Designing a minibinder for a polyhydroxyalkanoic acid synthase

A tryptophan, the bulkiest of amino acids, sits on a helix in the binding site of our target, polyhydroxyalkanoic acid synthase from Microvenator marinus (possibly a single domain of it). The binder has 63 residues and two helices. All structures are modeled, and every effect on binding is an estimate, untested by experiment.

Target: MMPETIEIRYANGLLRAKLRPSKRTTFKEGVLNMKHVIKHDLNIDLARKAMKKAFEMYVAKFEKYNPTANWTSENQVKIGFEAKGVKIQGDVDLRPNEIEVDMSVPFLLKPFQGKAIDVVDKEIKEWIGKAKNGELDDVEA

Starting binder: DDFERRLDRAVKRAAREVKEEVRKKIGDEDEESKEEIEAIMEILLPIISFLLRLAFVLSEIAR

Folding the sequences together gives this model.
Amino acid sequence: MMPETIEIRYANGLLRAKLRPSKRTTFKEGVLNMKHVIKHDLNIDLARKAMKKAFEMYVAKFEKYNPTANWTSENQVKIGFEAKGVKIQGDVDLRPNEIEVDMSVPFLLKPFQGKAIDVVDKEIKEWIGKAKNGELDDVEA
Amino acid sequence: DDFERRLDRAVKRAAREVKEEVRKKIGDEDEESKEEIEAIMEILLPIISFLLRLAFVLSEIAR
Repeated sequence: MMPETIEIRYANGLLRAKLRPSKRTTFKEGVLNMKHVIKHDLNIDLARKAMKKAFEMYVAKFEKYNPTANWTSENQVKIGFEAKGVKIQGDVDLRPNEIEVDMSVPFLLKPFQGKAIDVVDKEIKEWIGKAKNGELDDVEA
Repeated sequence: DDFERRLDRAVKRAAREVKEEVRKKIGDEDEESKEEIEAIMEILLPIISFLLRLAFVLSEIAR
């Protein structure tokens, strides 16, 4: 029936926002941890190079969001951007076979988190499937 | 360049689906609701775009 037990979906189905220990501040801000895992089978040095390229492209493309990407260790990057006066931060962790993205977003996004993750996963699967078949650009044909 | 075009199409497709879900949950019956939908999408769009770009770059380099 519902066959998508793929680890990509599984990893992002865990909502850690309920476990956060933040002390109710006067700003009434709450955060939701949107976690997403991207699988890869690159050697780690090549994966790191790919991540650097992706971050550079992201920073260049989204200037209006004041994007940032700062490596905090050899395999860890802290990313950030600002939208609608809201600062979004994410931690990207490079591992031998996966990249884990954990974004701290406003809690008001909670009703939409599942849909956003599902749609992202669908697009990733389509991309990977077309790359496997050599059909990445059949829309332009 | 073909990469950026395909990525942009995927981002727009994903954003359209998410925006529809946002619209359904919030309702677009007045201008304040429409403005809130757009504000939410302005936050979600860069998130979606970042995730798709990261995954797509990894996929392209793996080939």

Each trial makes substitutions in the binder and is compared with the baseline, the best design so far.

1. Problem: Where does the F3I, A10D variant land relative to the baseline? Solution: Far below it, by prediction. On the binder's first helix, I3 loses the phenylalanine's packing on target M57 and W127. D10 hydrogen-bonds to target W127 but brings a negative charge close to target E123. Lost packing and repulsion may both contribute.

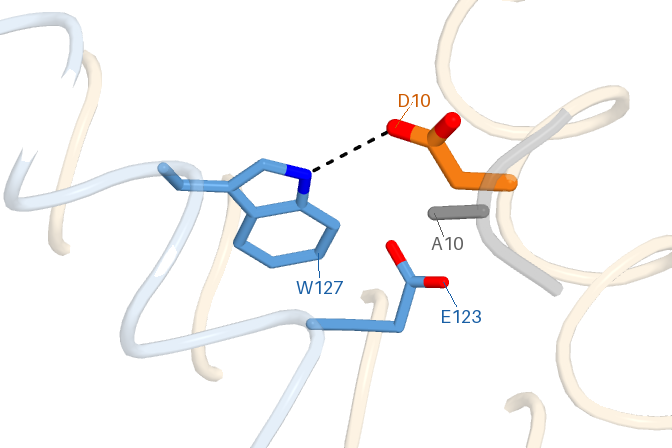
A10D is shown with target E123 and W127, with the old side chain gray, the new one orange and target residues blue. Only one of the repeated predictions is pictured each time, with dashes for its possible hydrogen bonds; only those that persist from model to model count as bonds in the text.

2. Problem: Do R5K, L7F, I26L and L52I leave the target bound more firmly? Solution: No, less firmly in the model. K5 gives up the arginine's salt bridge to target E140, while the other substitutions keep similar contacts. Binder F56 also slips off target E123 and I124, and binder E60 loses its hydrogen bond to target W127.

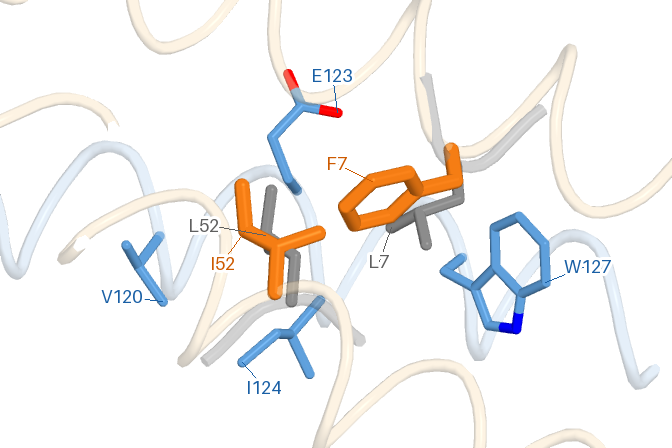
L52I and L7F appear with target V120, E123, I124 and W127.

3. Problem: Gain, loss or no change from A14Q and F56V? Solution: A large predicted loss. Q14 adds a hydrogen bond to target E123, but the pose shifts. On the binder's second helix, F56 spans target E123, I124 and W127, whereas V56 reaches only the tryptophan. Valine may be too small here.

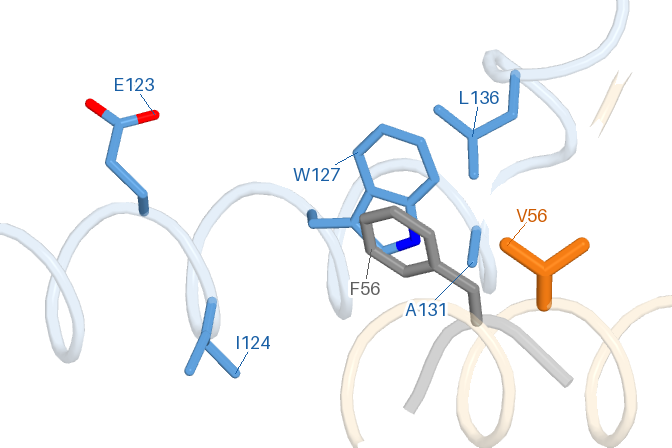
F56V is drawn with target E123, I124 and W127.

4. Problem: What happens to binding with V18L and V57T? Solution: It is predicted to improve, and this becomes the baseline. The longer L18 trades target V119 for K115 while keeping A116. T57, about the size of valine, stays against target A50, K53 and A54 but leaves M57. These contacts do not clearly explain the gain.

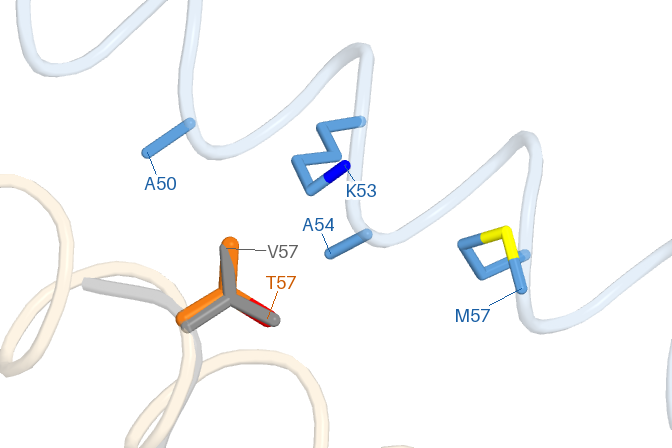
V57T is shown with target A50, K53, A54 and M57.

5. Problem: Would E21F, A39F, L44F and F50L be a gain or a loss? Solution: A predicted gain, and all four join the baseline. F21 adds target F112 to its contact with K115, and F39 extends from target K84 to V86 and L108. F44 covers target M34, L109, F112 and A116, where leucine meets only L109. The smaller L50 keeps target F55, Y58 and I79 but releases V92 and V101. Broader hydrophobic packing plausibly helps, as may new salt bridges from binder E38 and E42 to target K84 and K64, respectively.

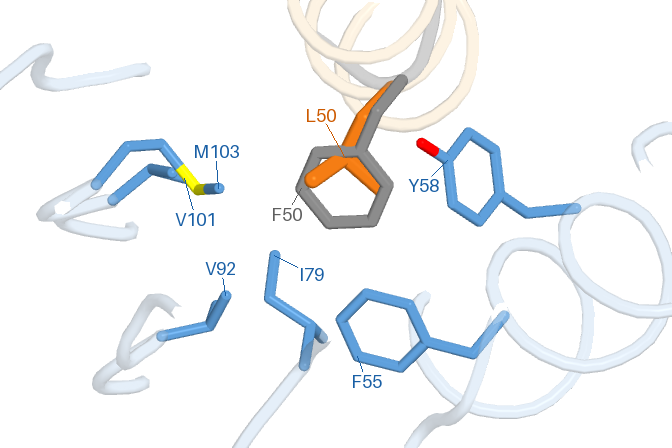
F50L appears with target F55, Y58, I79, V92 and V101.

6. Problem: Where does the D2R, R63Q variant land? Solution: On par with the baseline, by prediction, so neither is kept. Both replace residues at the binder's ends that lack steady target contact. R2 forms a salt bridge with target D137, and Q63 grazes target A131. Such peripheral contacts seem to add little.

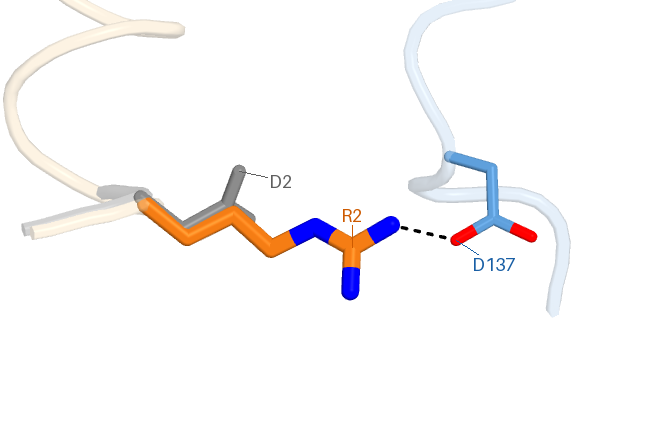
D2R is drawn with target D137.

7. Problem: Is the target held more firmly with R6E, I40F, L45M and E60R? Solution: No, the modeled hold is weaker. E6 pairs with target K130, and R60 leaves target W127 to pair with E140. F40 adds target L108 and L109 to F112, while M45, like leucine, only brushes target Y65. Meanwhile binder F39 loses target L108 and binder E38 loses target K84, so the new contacts may come at the expense of existing ones.

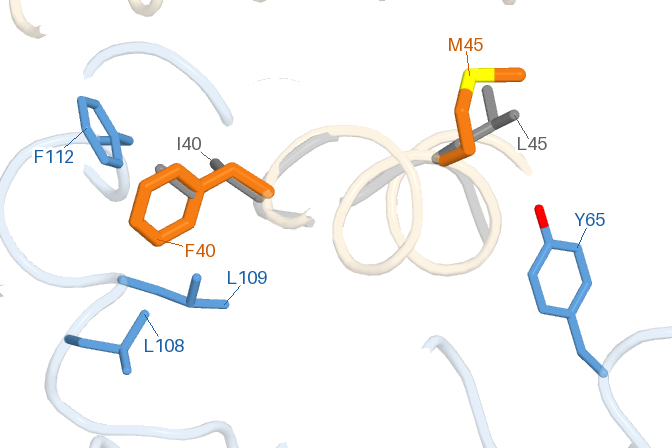
I40F and L45M are shown with target Y65, L108, L109 and F112.

8. Problem: Gain, loss or no change from S49G and F56Y? Solution: Essentially no predicted change, and the baseline stays. G49 loosens serine's contact with target F62. Y56 keeps a ring against target E123 and W127, losing I124 but hydrogen-bonding to the E123 backbone. A ring of similar size appears to serve.

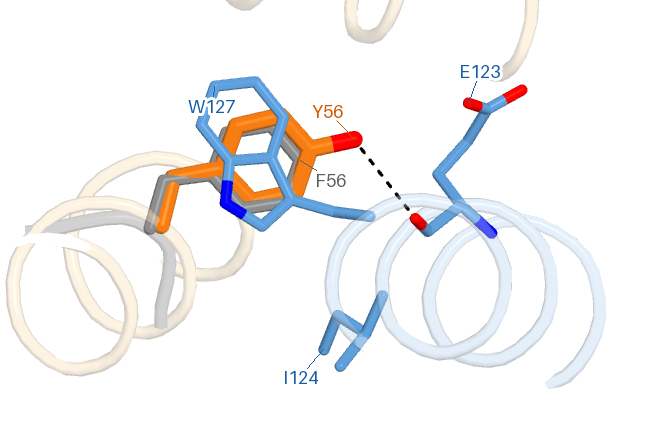
F56Y appears with target E123, I124 and W127.

9. Problem: What happens to binding with R13Y, I40D, F56W and T57L? Solution: It is predicted to get much weaker. The model cannot place this binder reliably, so its contacts are unknown. The substitutions remove R13's salt bridge to target E123, put a charge where I40 meets target F112, and enlarge two closely packed side chains. Any could be responsible.

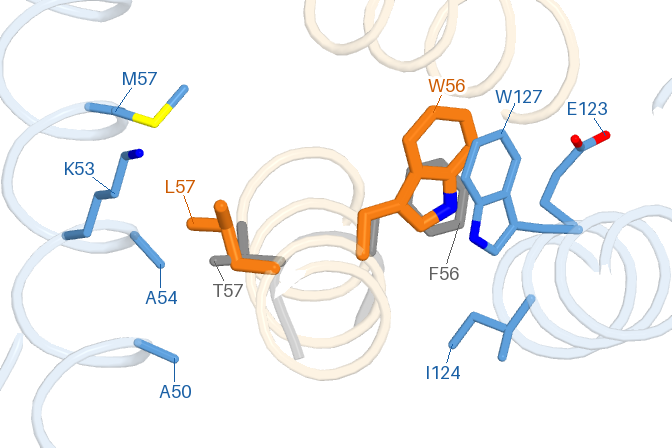
T57L and F56W are drawn with target A50, A54, I124 and W127.

10. Problem: Would L7F and R9W be a gain or a loss? Solution: Neither, in the model, and they are dropped. F7 only skims target W127, as leucine does, and position 9 has no lasting target contact before or after. Aromatic rings probably offer little without a surface to rest on.

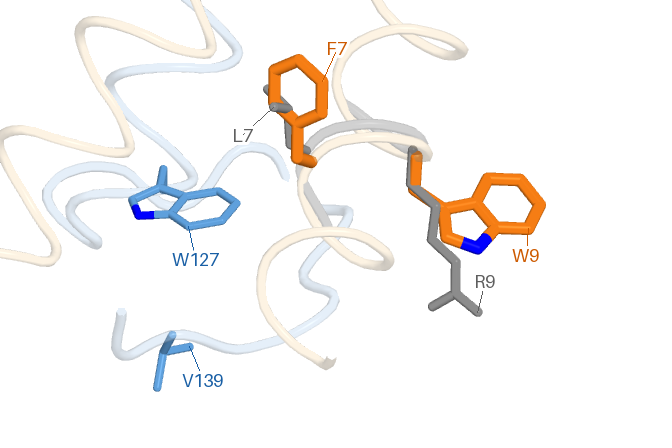
L7F and R9W are shown with target W127 and V139.

11. Problem: Where does the I48V, L50K, L51A, F56M variant land? Solution: Its predicted binding falls far below the baseline, and the pose moves. V48 still meets target V120, but K50 puts a charge among target F55, Y58 and I79. A51 gives up leucine's packing on target H36, V101 and V120, and M56 retains only target W127. A buried charge and thinner hydrophobic packing are likely costs.

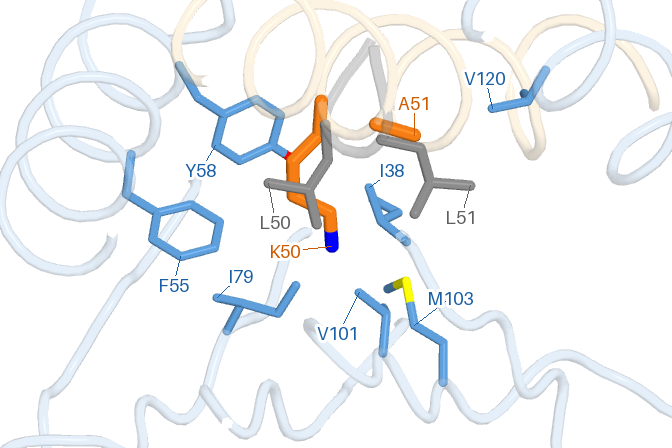
L50K and L51A appear with target F55, Y58, I79, V101 and V120.

12. Problem: Do I48Y and T57F leave the target bound more firmly? Solution: No, much less firmly, by prediction. Y48 reaches beyond target V120 to A116 and V119, hydrogen-bonding to the A116 backbone. F57 adds target K53 and M57 to A50 and A54. Yet binder A10 and A14 lose target E123 and V119, suggesting that the extra bulk pushes the first helix away.

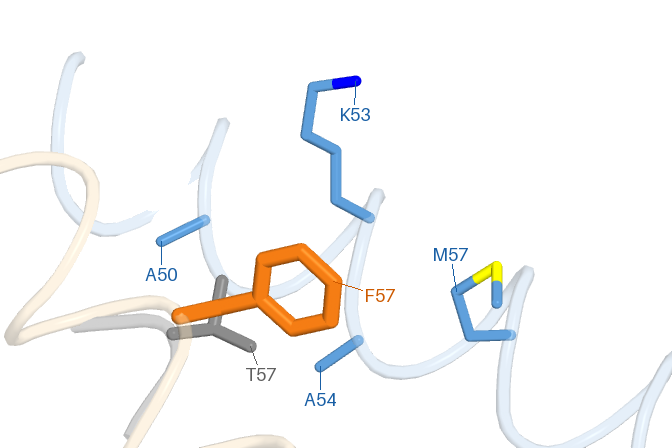
T57F is drawn with target A50, K53, A54 and M57.

13. Problem: Gain, loss or no change from S49E and I61V? Solution: No real change is predicted, so the baseline stands. E49 adds target Y58 to serine's contact with F62, while V61 keeps target L46 and swaps A50 for L42. Both positions seem accommodating.

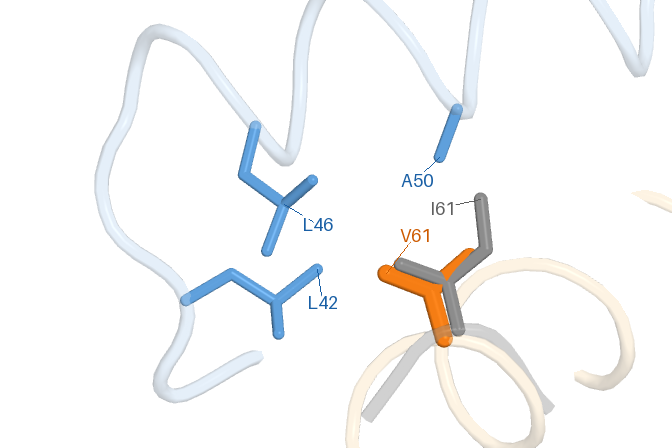
I61V is shown with target L42, L46 and A50.

14. Problem: What happens to binding with A10S and F44Y? Solution: The prediction is roughly unchanged, and neither is adopted. S10 adds a hydrogen bond to target E123. Y44 preserves phenylalanine's packing and hydrogen-bonds to the backbone of target L109 and Q113. These bonds may merely repay the cost of taking hydroxyls out of water.

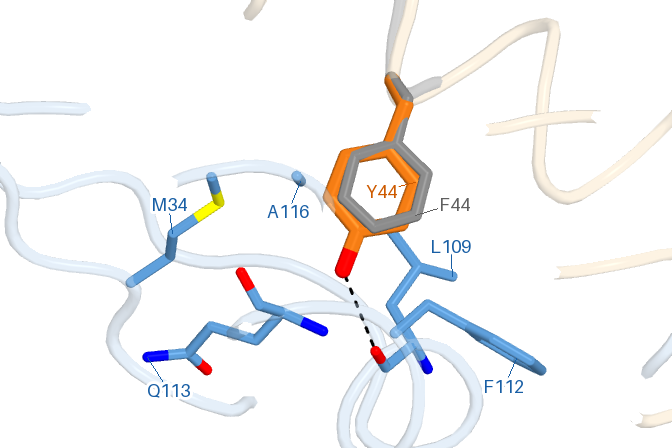
F44Y appears with target M34, L109, F112, Q113 and A116.

15. Problem: Would K12E, D28P, S49G and R53T be a gain or a loss? Solution: Neither is predicted, and the baseline remains. Binder positions 12 and 28, the latter in the connecting loop, make no steady target contact either way. G49 again sits loosely by target F62, and the shorter T53 keeps target A54 and M57 but loses Y58. The arginine's reach appears dispensable here.

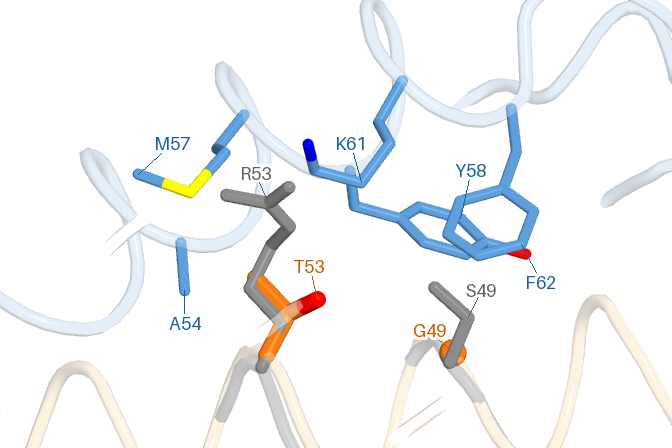
R53T and S49G are drawn with target A54, M57, Y58 and F62.

16. Problem: Where does the F3L, I61A variant land? Solution: About level with the baseline in predicted binding, so it is not kept. L3 retains phenylalanine's contact with target W127. A61 only lightly meets target L46 and A50, where isoleucine packs, suggesting that this end of the helix contributes little.

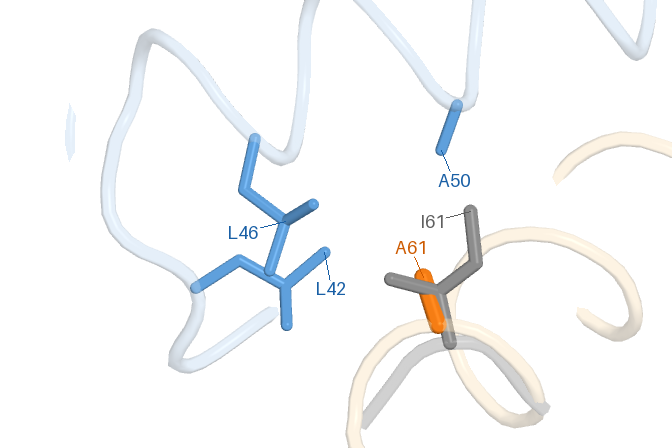
I61A is shown with target L42, L46 and A50.

The best design comes from trial 5 and carries V18L, E21F, A39F, L44F, F50L and V57T. It is predicted to bind far better than the start, with a confidently modeled interface.

Final binder: DDFERRLDRAVKRAARELKEFVRKKIGDEDEESKEEIEFIMEIFLPIISLLLRLAFTLSEIAR

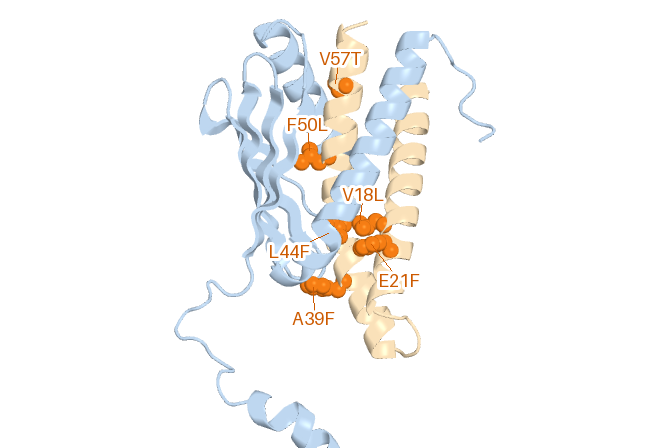
The final complex shows the target in pale blue, the binder in pale orange and the substituted side chains as orange spheres.

What does this target want? Since substitutions always come in groups, the lessons for single positions are inferences. The predictions favor a hydrophobic second helix, with binder I47, L50 and L51 against the target's strands, and phenylalanine or tyrosine at binder 56 against target E123 and W127. They favor broad nonpolar coverage around target L108, L109 and F112 from binder F21, F39 and a ring at 44, with L18 alongside. Compact side chains suit binder 48 and 57: isoleucine against target V120, and threonine against target A50 and A54. The best design also keeps binder R13 and E17 paired with opposite target charges, while binder 49, 53 and 61 tolerate variety.

The predictions disfavor charges at binder 40 and 50, an acid near target E123, shrinking binder 51 or 56, and large rings at binder 48 and 57. Extra hydrogen bonds and peripheral salt bridges do not in themselves bring a predicted gain.